Engineer: The target is a DUF7344 domain-containing protein from Halobacteria.

Target sequence: MGFDDITEALGGRARRQVLVELLDHNPVDQPEAVTKDNAQEDEVRELQLTHTHLPKLDDMGYIVWDRDHRTIVKGPNWEEIEPVVRLLSDNRDQIPKDTF

Starting antibody Fv, numbered sequentially along each chain: VH: EVQLVESGAEVKKPGASVKVSCKASGYTFTSHDMHWVRQAPGQRLEWMGWIGPYRGSTKYSQKFQDRVTITRDTSASTAYMELSSLRSEDTAIYYCARLDLNPSPRRSGTLLLTLAYWGQGTLVTVSS VL: QSALTQPASVSGSPGQSITISCTGTSSDIGGYNSVSWFQQHPGKAPKLMLYDASKRPSGVSSRFSGSKSGNTASLTISGLQAEDEADYYCSSRASNGKYVFGGGTKLTVL

Predicted starting complex, target first:
């Protein structure tokens, strides 16, 4: 697992948000599929999360995605990406505000 | 082997506070949340809350949120549960517990997600 | 609402089978939630007997089995033995990461 894989994982804000939440606690629950009055935006977010973002992180081994329980845990390769996620999280004042 | 070892039994007066410790070994302490569960004599298990060990984020049961504080010391691999304003009904055994988050051996993409590891329990007695 | 319903007690004779029910709602037993069963002998911490409603961890006897249908989970113990006399609790992990337990069932082996 190399730095190119790490940068690919970090190349989407939704994926960075999942990874930084996993830094704080394990396991992490998927957001509710529909919230409040924003059903159309929630459906698009859900589709992107379930069809693109979570499968990508799971394929890389950075997470394990339990689709049935809508639960995300640290994966077998988590130790390789954790230092970079930690570096970004600990230095938020030095990176773009929309990083997470 | 995962082990959770709690501090010894305590006797407290009403209105006092108690702080129970849970020392973890056999795994990387920051890799899993720590849960606290209590059981009063002859009563059901009650979930109190969890702590995420990296930043110390917590989630509490609504019943306990005004009186419980869960903390940790990552350098000591130890979690703590403090319950304040004790009453006689707080007499109970207090357990720390950890989830098993390993993938299920029987089905790919499925997790155990269960409180598989428990401390031995700490009896807290509140009496005048 | 925040509790799962179990019978207060059940009893059986050695060699018989018994079943303990655990009833909740679509937001706990009936939903995405992982259902577990614990055995607790007096003075000891709970021991995991079943996870995800029906699966046994390593070292748990095949006499213990489970199922889930709708909002009800069931624990069945076959070939009852004296050492099965204990309290049994179901639990569910809600989607927000909170845990809920049943009230417990005291199993007596006569």
């Amino acid at each position: 697992m190399g730095f190119d894989d790490i940068t690919e994982a970090l190349g989407g804000r939704a994926r960075r948000q999942v990874l930084v939440e996993l830094l704080d606690h394990n396991p992490v629950d998927q957001p509710e599929a529909v919230t409040k009055d924003n059903a159309q935006e929630d459906e698009v977010r859900e589709l992107q999360l379930t069809h693109t973002h979570l499968p990508k992180l799971d394929d890389m081994g950075y997470i394990v995605w339990d689709r049935d329980h809508r639960t995300i845990v640290k994966g077998p390769n988590w130790e390789e990406i954790e230092p970079v996620v930690r570096l970004l999280s600990d230095n938020r004042d030095q990176i773009p505000k929309d990083t997470f | 082997e995962v082990q959770l070892v709690e501090s010894g039994a305590e006797v407290k007066k009403p209105g006092a506070s108690v702080k129970v410790s849970c020392k973890a070994s056999g795994y990387t302490f920051t890799s899993h949340d720590m849960h606290w569960v209590r059981q009063a004599p002859g009563q059901r298990l009650e979930w109190m809350g969890w702590i995420g060990p990296y930043r110390g984020s917590t989630k509490y049961s609504q019943k306990f949120q005004d009186r419980v504080t869960i903390t940790r010391d990552t350098s000591a691999s130890t979690a703590y549960m403090e319950l304040s304003s004790l009453r006689s009904e707080d007499t109970a055994i207090y357990y720390c517990a950890r989830l098993d988050l390993n993938p299920s051996p029987r089905r790919s993409g499925t997790l155990l997600l269960t409180l598989a590891y428990w401390g031995q329990g700490t009896l807290v007695t509140v009496s005048s | 609402q925040s509790a799962l319903t179990q019978p207060a007690s059940v009893s059986g004779s050695p060699g018989q089978s018994i079943t303990i029910s655990c009833t909740g709602t679509s937001s706990d037993i009936g939903g995405y939630n992982s259902v577990s069963w614990f055995q607790q002998h007096p003075g000891k911490a709970p021991k995991l007997m079943l996870y995800d409603a029906s699966k046994r961890p390593s070292g748990v006897s095949s006499r213990f089995s489970g199922s889930k249908s709708g909002n009800t989970a069931s624990l069945t113990i076959s070939g009852l033995q004296a050492e099965d006399e204990a309290d049994y609790y179901c639990s569910s992990r809600a989607s927000n990461g909170k845990y809920v337990f049943g009230g417990g069932t005291k199993l007596t082996v006569l």

Analyst: None of these binders has been made or assayed; all structures and binding effects are predictions.

Engineer: The first candidate is heavy L101E + heavy L111R. What do those leucines touch?

Analyst: Leu101 rests against target Asn26, Pro27 and Val73; Leu111 meets Val64, Asp66 and Val73. Predicted binding is weaker. Glu101 gains a salt bridge to target Lys74, but Arg111 only grazes Val73 and the pose shifts. This largely nonpolar patch probably suits charges poorly.

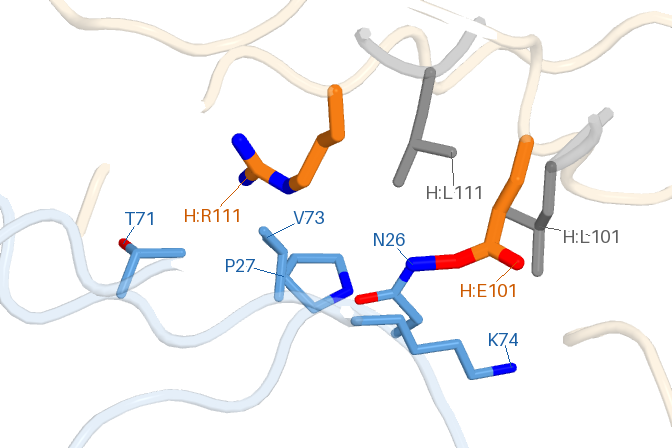
Heavy L101E + heavy L111R near target Pro27, Val73 and Lys74, with the old binder overlaid on the new pose; old side chains are gray, new ones orange and target residues blue. In every panel, a dashed line is a polar contact in that particular model; the text counts only contacts that most of the models share.

Engineer: What about heavy G109K + light G31R?

Analyst: Heavy Gly109 skims target Trp65, Asp66 and Arg67, while light Gly31 has no steady contact. The pair is expected to enhance affinity and becomes the incumbent. Lys109 forms a salt bridge with target Asp58, and Arg31 brushes Asp68. Positive charge near these acids plausibly helps, though neither mutation is isolated.

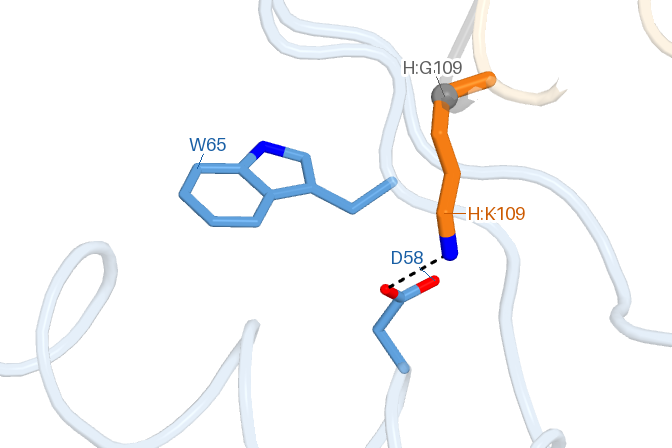
Heavy G109K with target Asp58 and Trp65.

Engineer: And heavy G52L + light Y32E + light D52N?

Analyst: Heavy Gly52 sits lightly against target Asp24 and His25. Light Tyr32 lies on His69 and Arg70, and light Asp52 hydrogen-bonds to His69. Predicted binding is far weaker. No reliable pose emerges, so contacts cannot explain the loss.

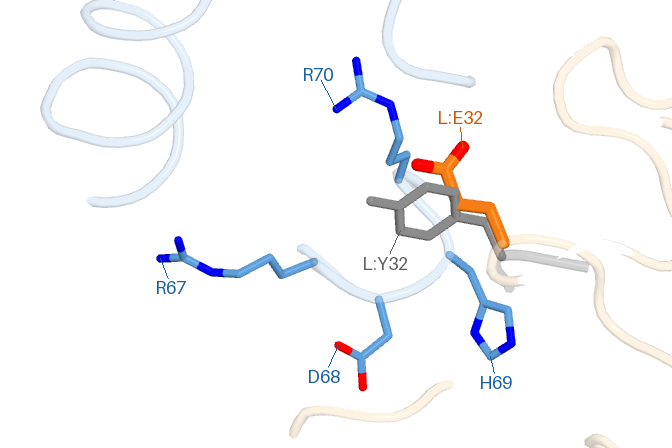
Light Y32E with target His69 and Arg70.

Engineer: How does heavy P53H + heavy L113I fare?

Analyst: Pro53 grazes target Asp24, and Leu113 contacts His69 and Thr71. These mutations are expected to reduce affinity sharply. His53 adds hydrogen bonds to target Leu23, Asp24 and Lys74, but Ile113 meets Pro27 instead of its former partners, and heavy Leu111 loses its backbone bond to Asp66. The contacts give no clear cause.

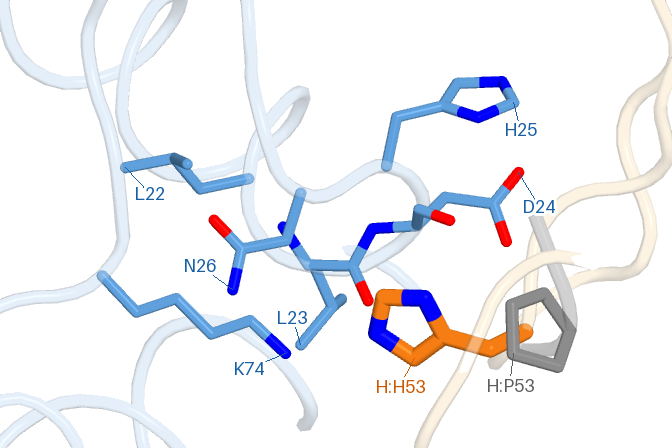
Heavy P53H with target Leu23, Asp24, His25 and Lys74.

Engineer: Take heavy S31W + heavy T110H + heavy L113Y.

Analyst: Ser31 makes a backbone hydrogen bond to target Asn26, Thr110 bonds to Asp68, and Leu113 contacts His69 and Thr71. Predicted binding is much stronger, and all three mutations join the incumbent.

Trp31 lies against target Lys74, Trp78 and Glu79 and hydrogen-bonds to Glu82. Tyr113 spans Pro27, Asp66, His69, Thr71 and Val73, bonding to Asp66 and Thr71. Heavy Tyr54, Gly56 and Ser57 gain backbone bonds to Asp24. His110 has no steady partner, and the Lys109 salt bridge disappears. The aromatics probably share the credit, each combining a broad face with a polar group.

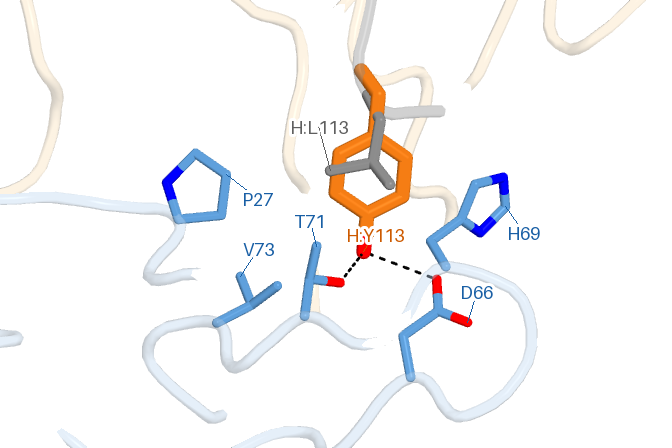
Heavy L113Y with target Pro27, Asp66, His69, Thr71 and Val73.

Engineer: What happens with heavy W31N + heavy P103Y + light D52T?

Analyst: Trp31 covers target Lys74, Trp78 and Glu79, Pro103 lies along Lys74, Gly75 and Pro76, and light Asp52 bonds to His69. A large drop in affinity is predicted. Asn31 keeps Asn26 and Lys74 but loses Trp78, Glu79 and Glu82. Tyr103 moves to Val64, and Thr52 has no stable contact. Lost coverage around Trp78 and Pro76 may contribute.

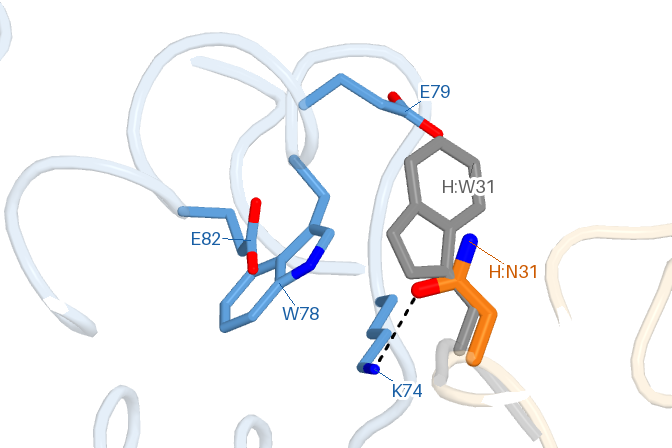
Heavy W31N with target Lys74, Trp78, Glu79 and Glu82.

Engineer: Consider heavy S57D + heavy L101Y.

Analyst: Ser57 hydrogen-bonds to target Asp24, and Leu101 contacts Asn26, Pro27 and Val73. Predicted binding is much weaker. Asp57 turns to His25, perhaps repelled by Asp24. Tyr101 bonds to Asn26 but gives up Pro27, as Glu101 does, suggesting leucine fits this spot better.

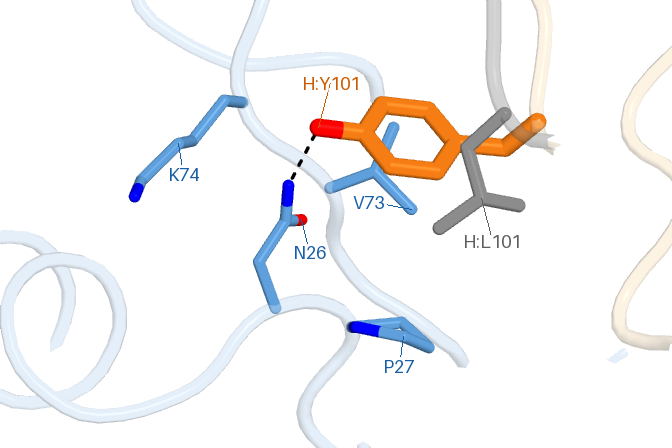
Heavy L101Y with target Asn26, Pro27 and Val73.

Engineer: What of heavy W31M + heavy P103F?

Analyst: Trp31 reaches from target Lys74 to Glu82, and Pro103 follows Lys74 through Pro76. The combination is expected to reduce affinity greatly. Met31 retains Lys74 and Trp78 but loses Glu79 and the Glu82 bond, while Phe103 loses Pro76. Backbone bonds to Asp24 also vanish. Hydrophobic bulk alone seems insufficient.

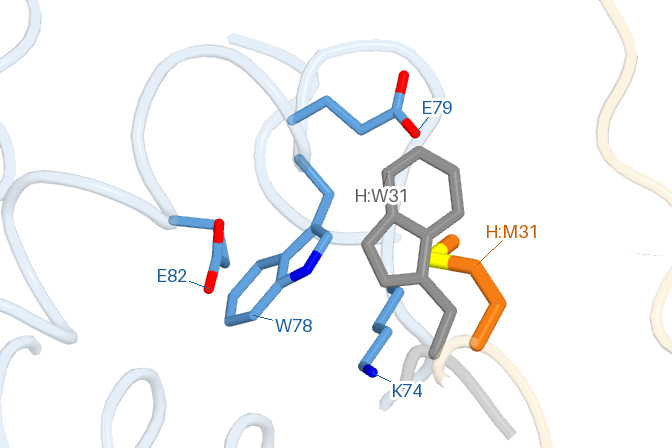
Heavy W31M with target Lys74, Trp78, Glu79 and Glu82.

Engineer: And heavy D33E + light Y32E?

Analyst: Heavy Asp33 hydrogen-bonds to target His25 and the Asn26 backbone; light Tyr32 rests on His69 and Arg70. Modelled binding is far weaker, and the antibody cannot be placed with confidence. Glutamate may be too long at heavy 33, but light Y32E also appears in the earlier unplaced candidate and could be responsible.

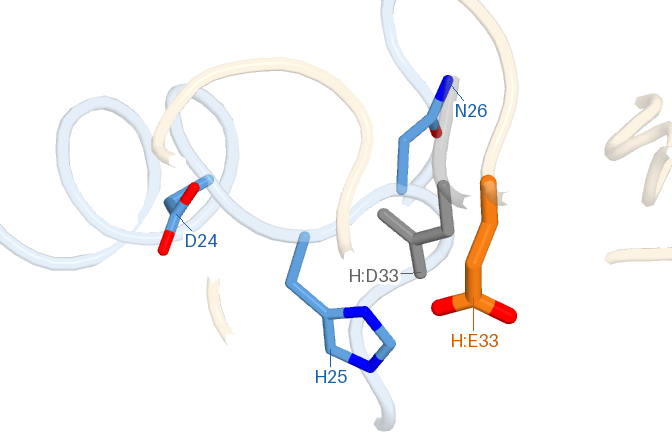
Heavy D33E, overlaid on the earlier design's pose, with target His25 and Asn26.

Engineer: How about heavy W31T + heavy Y113I?

Analyst: Trp31 occupies the target's Trp78 patch, and Tyr113 bonds to Asp66 and Thr71. Expected affinity falls steeply. Thr31 merely brushes Asn26 and Lys74, and Ile113 keeps only Thr71. These smaller side chains apparently cannot span the surfaces the rings cover.

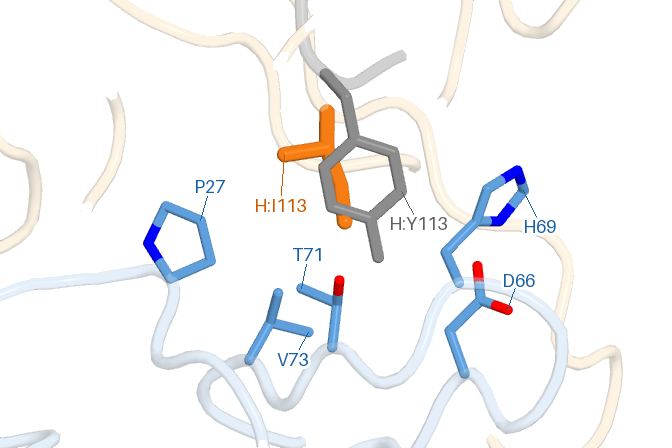
Heavy Y113I with target Pro27, Asp66, His69, Thr71 and Val73.

Engineer: What does heavy P103R + light N96T do?

Analyst: Heavy Pro103 touches target Lys74, Gly75 and Pro76, while light Asn96 is in faint contact with Asp29. Predicted binding is far weaker. Arg103 bonds to the Gly75 backbone and keeps Pro76 but loses Lys74; Thr96 has no steady partner. Backbone bonds to Asp24 go too. Proline's rigidity may help shape its loop, although it is never replaced alone.

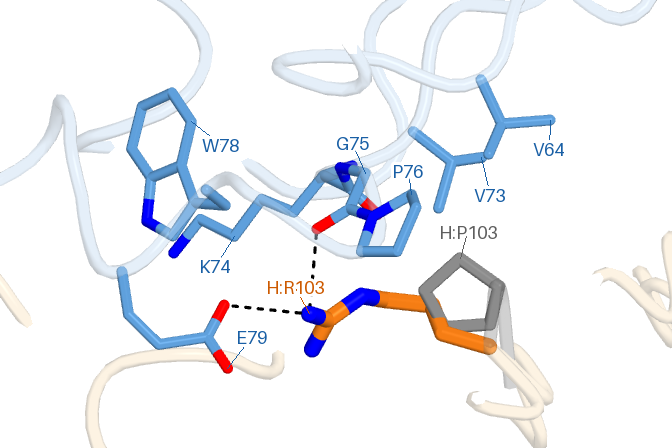
Heavy P103R with target Lys74, Gly75 and Pro76.

Engineer: Suppose we take heavy G52P + heavy Y54T + light R93T.

Analyst: Heavy Gly52 skims target Asp24. Heavy Tyr54 lies against Leu23 and Arg86 and bonds to Asp24 and Asp90, while light Arg93 forms a salt bridge with Asp29. This is expected to reduce affinity severely. With no trustworthy pose, the cause is uncertain. Both replacements of Gly52 accompany such a result, so space there may be tight.

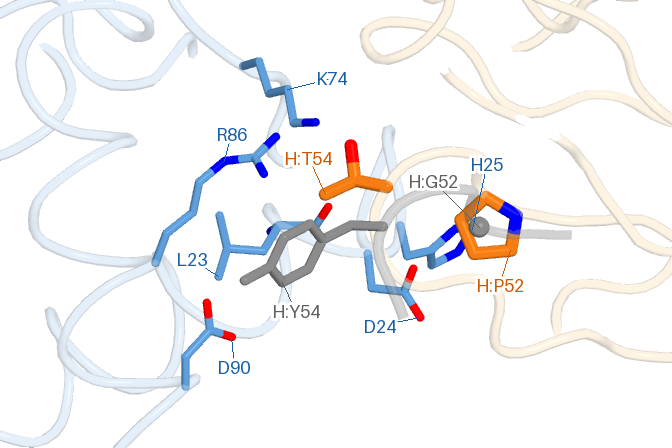
Heavy G52P + heavy Y54T, overlaid on the earlier design's pose, with target Leu23, Asp24, Arg86 and Asp90.

Engineer: And heavy Y113T + light Y32D + light N96R?

Analyst: Heavy Tyr113 stretches from target Pro27 to His69, light Tyr32 contacts His69 and Arg70, and light Asn96 grazes Asp29. Predicted binding is much weaker. Thr113 scarcely reaches Thr71, Asp32 makes just a backbone bond to His69, and Arg96 still only grazes Asp29. Removing both rings around His69 is a likely cost.

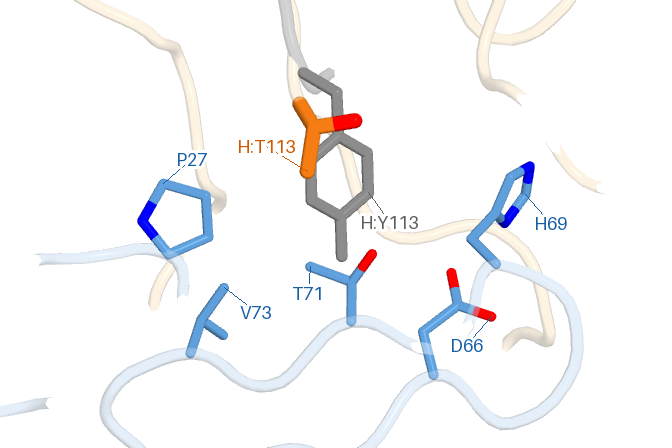
Heavy Y113T with target Asp66, His69 and Thr71.

Engineer: What about heavy R55N + heavy S57R + heavy Y113R?

Analyst: Arg55 and Ser57 bond to target Asp24, with Arg55 near the like-charged Arg92; Tyr113 covers the patch around Thr71. The set is expected to reduce affinity. Asn55 still bonds to Asp24, Arg57 pairs with Glu21, and Arg113 forms a salt bridge with Asp66 while keeping His69 and Thr71. That reach may limit the damage, but Pro27 and Val73 lose their contact with this position.

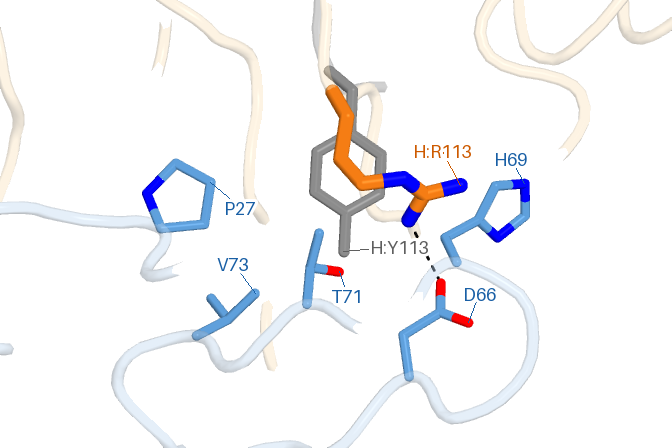
Heavy Y113R with target Pro27, Asp66, His69, Thr71 and Val73.

Engineer: How does heavy D33I + heavy W50L + heavy G56R compare?

Analyst: Asp33 bonds to target His25 and Asn26, Trp50 leans on His25, and the Gly56 backbone bonds to Asp24. Computed binding is far weaker. No dependable pose is found, so disruption around Asp24 and His25 is only a plausible explanation.

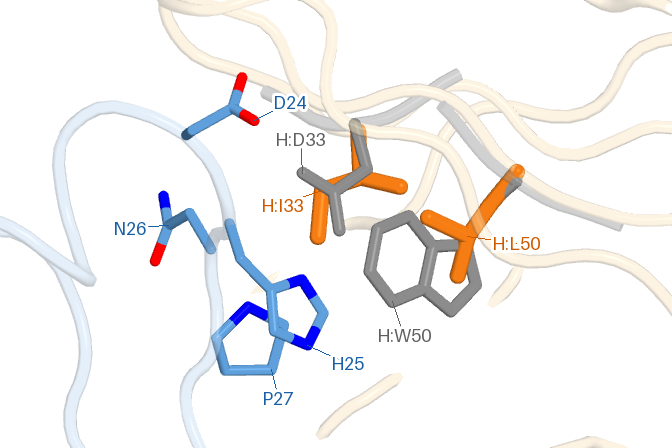
Heavy D33I + heavy W50L, overlaid on the earlier design's pose, with target His25 and Asn26.

Engineer: Which design is best overall?

Analyst: The incumbent, carrying heavy G109K + light G31R + heavy S31W + heavy T110H + heavy L113Y. Its modelled interface is confident, and predicted binding is much stronger than at the start.

Final sequence: VH: EVQLVESGAEVKKPGASVKVSCKASGYTFTWHDMHWVRQAPGQRLEWMGWIGPYRGSTKYSQKFQDRVTITRDTSASTAYMELSSLRSEDTAIYYCARLDLNPSPRRSKHLLYTLAYWGQGTLVTVSS VL: QSALTQPASVSGSPGQSITISCTGTSSDIGRYNSVSWFQQHPGKAPKLMLYDASKRPSGVSSRFSGSKSGNTASLTISGLQAEDEADYYCSSRASNGKYVFGGGTKLTVL

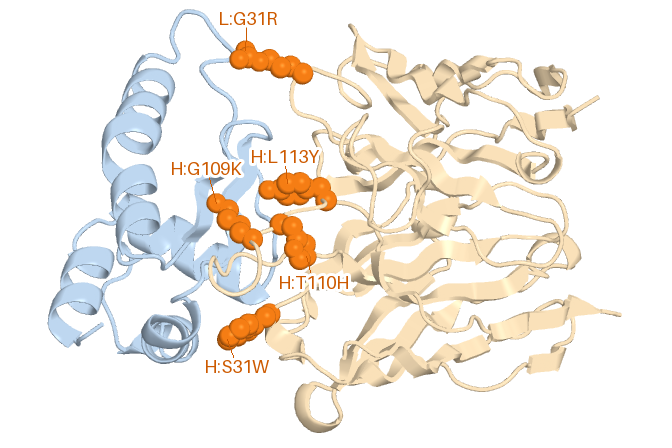
The final complex, with the target pale blue, the binder pale orange and side chains that differ from the start as orange spheres.

Engineer: What does this target want from a binder?

Analyst: The predictions favor large aromatics that also hydrogen-bond: heavy Trp31 against target Lys74, Trp78 and Glu82, and heavy Tyr113 across Pro27, Asp66, Thr71 and Val73. They favor heavy Leu101 and Leu111 around target Val73, and compact heavy Pro103 beside Pro76.

They also support keeping heavy Asp33 and Trp50 at target His25, the backbone bonds from heavy 54 to 57 to Asp24, and heavy Tyr54 between Leu23 and Asp90. Light Tyr32 and Asp52 hold target His69, and light Arg93 pairs with Asp29.

Because mutations come in groups, these preferences are inferences. The predictions argue against shrinking the aromatics, charging the leucine positions, enlarging heavy Gly52, placing an acid at light 32, or trading broad packing for a salt bridge.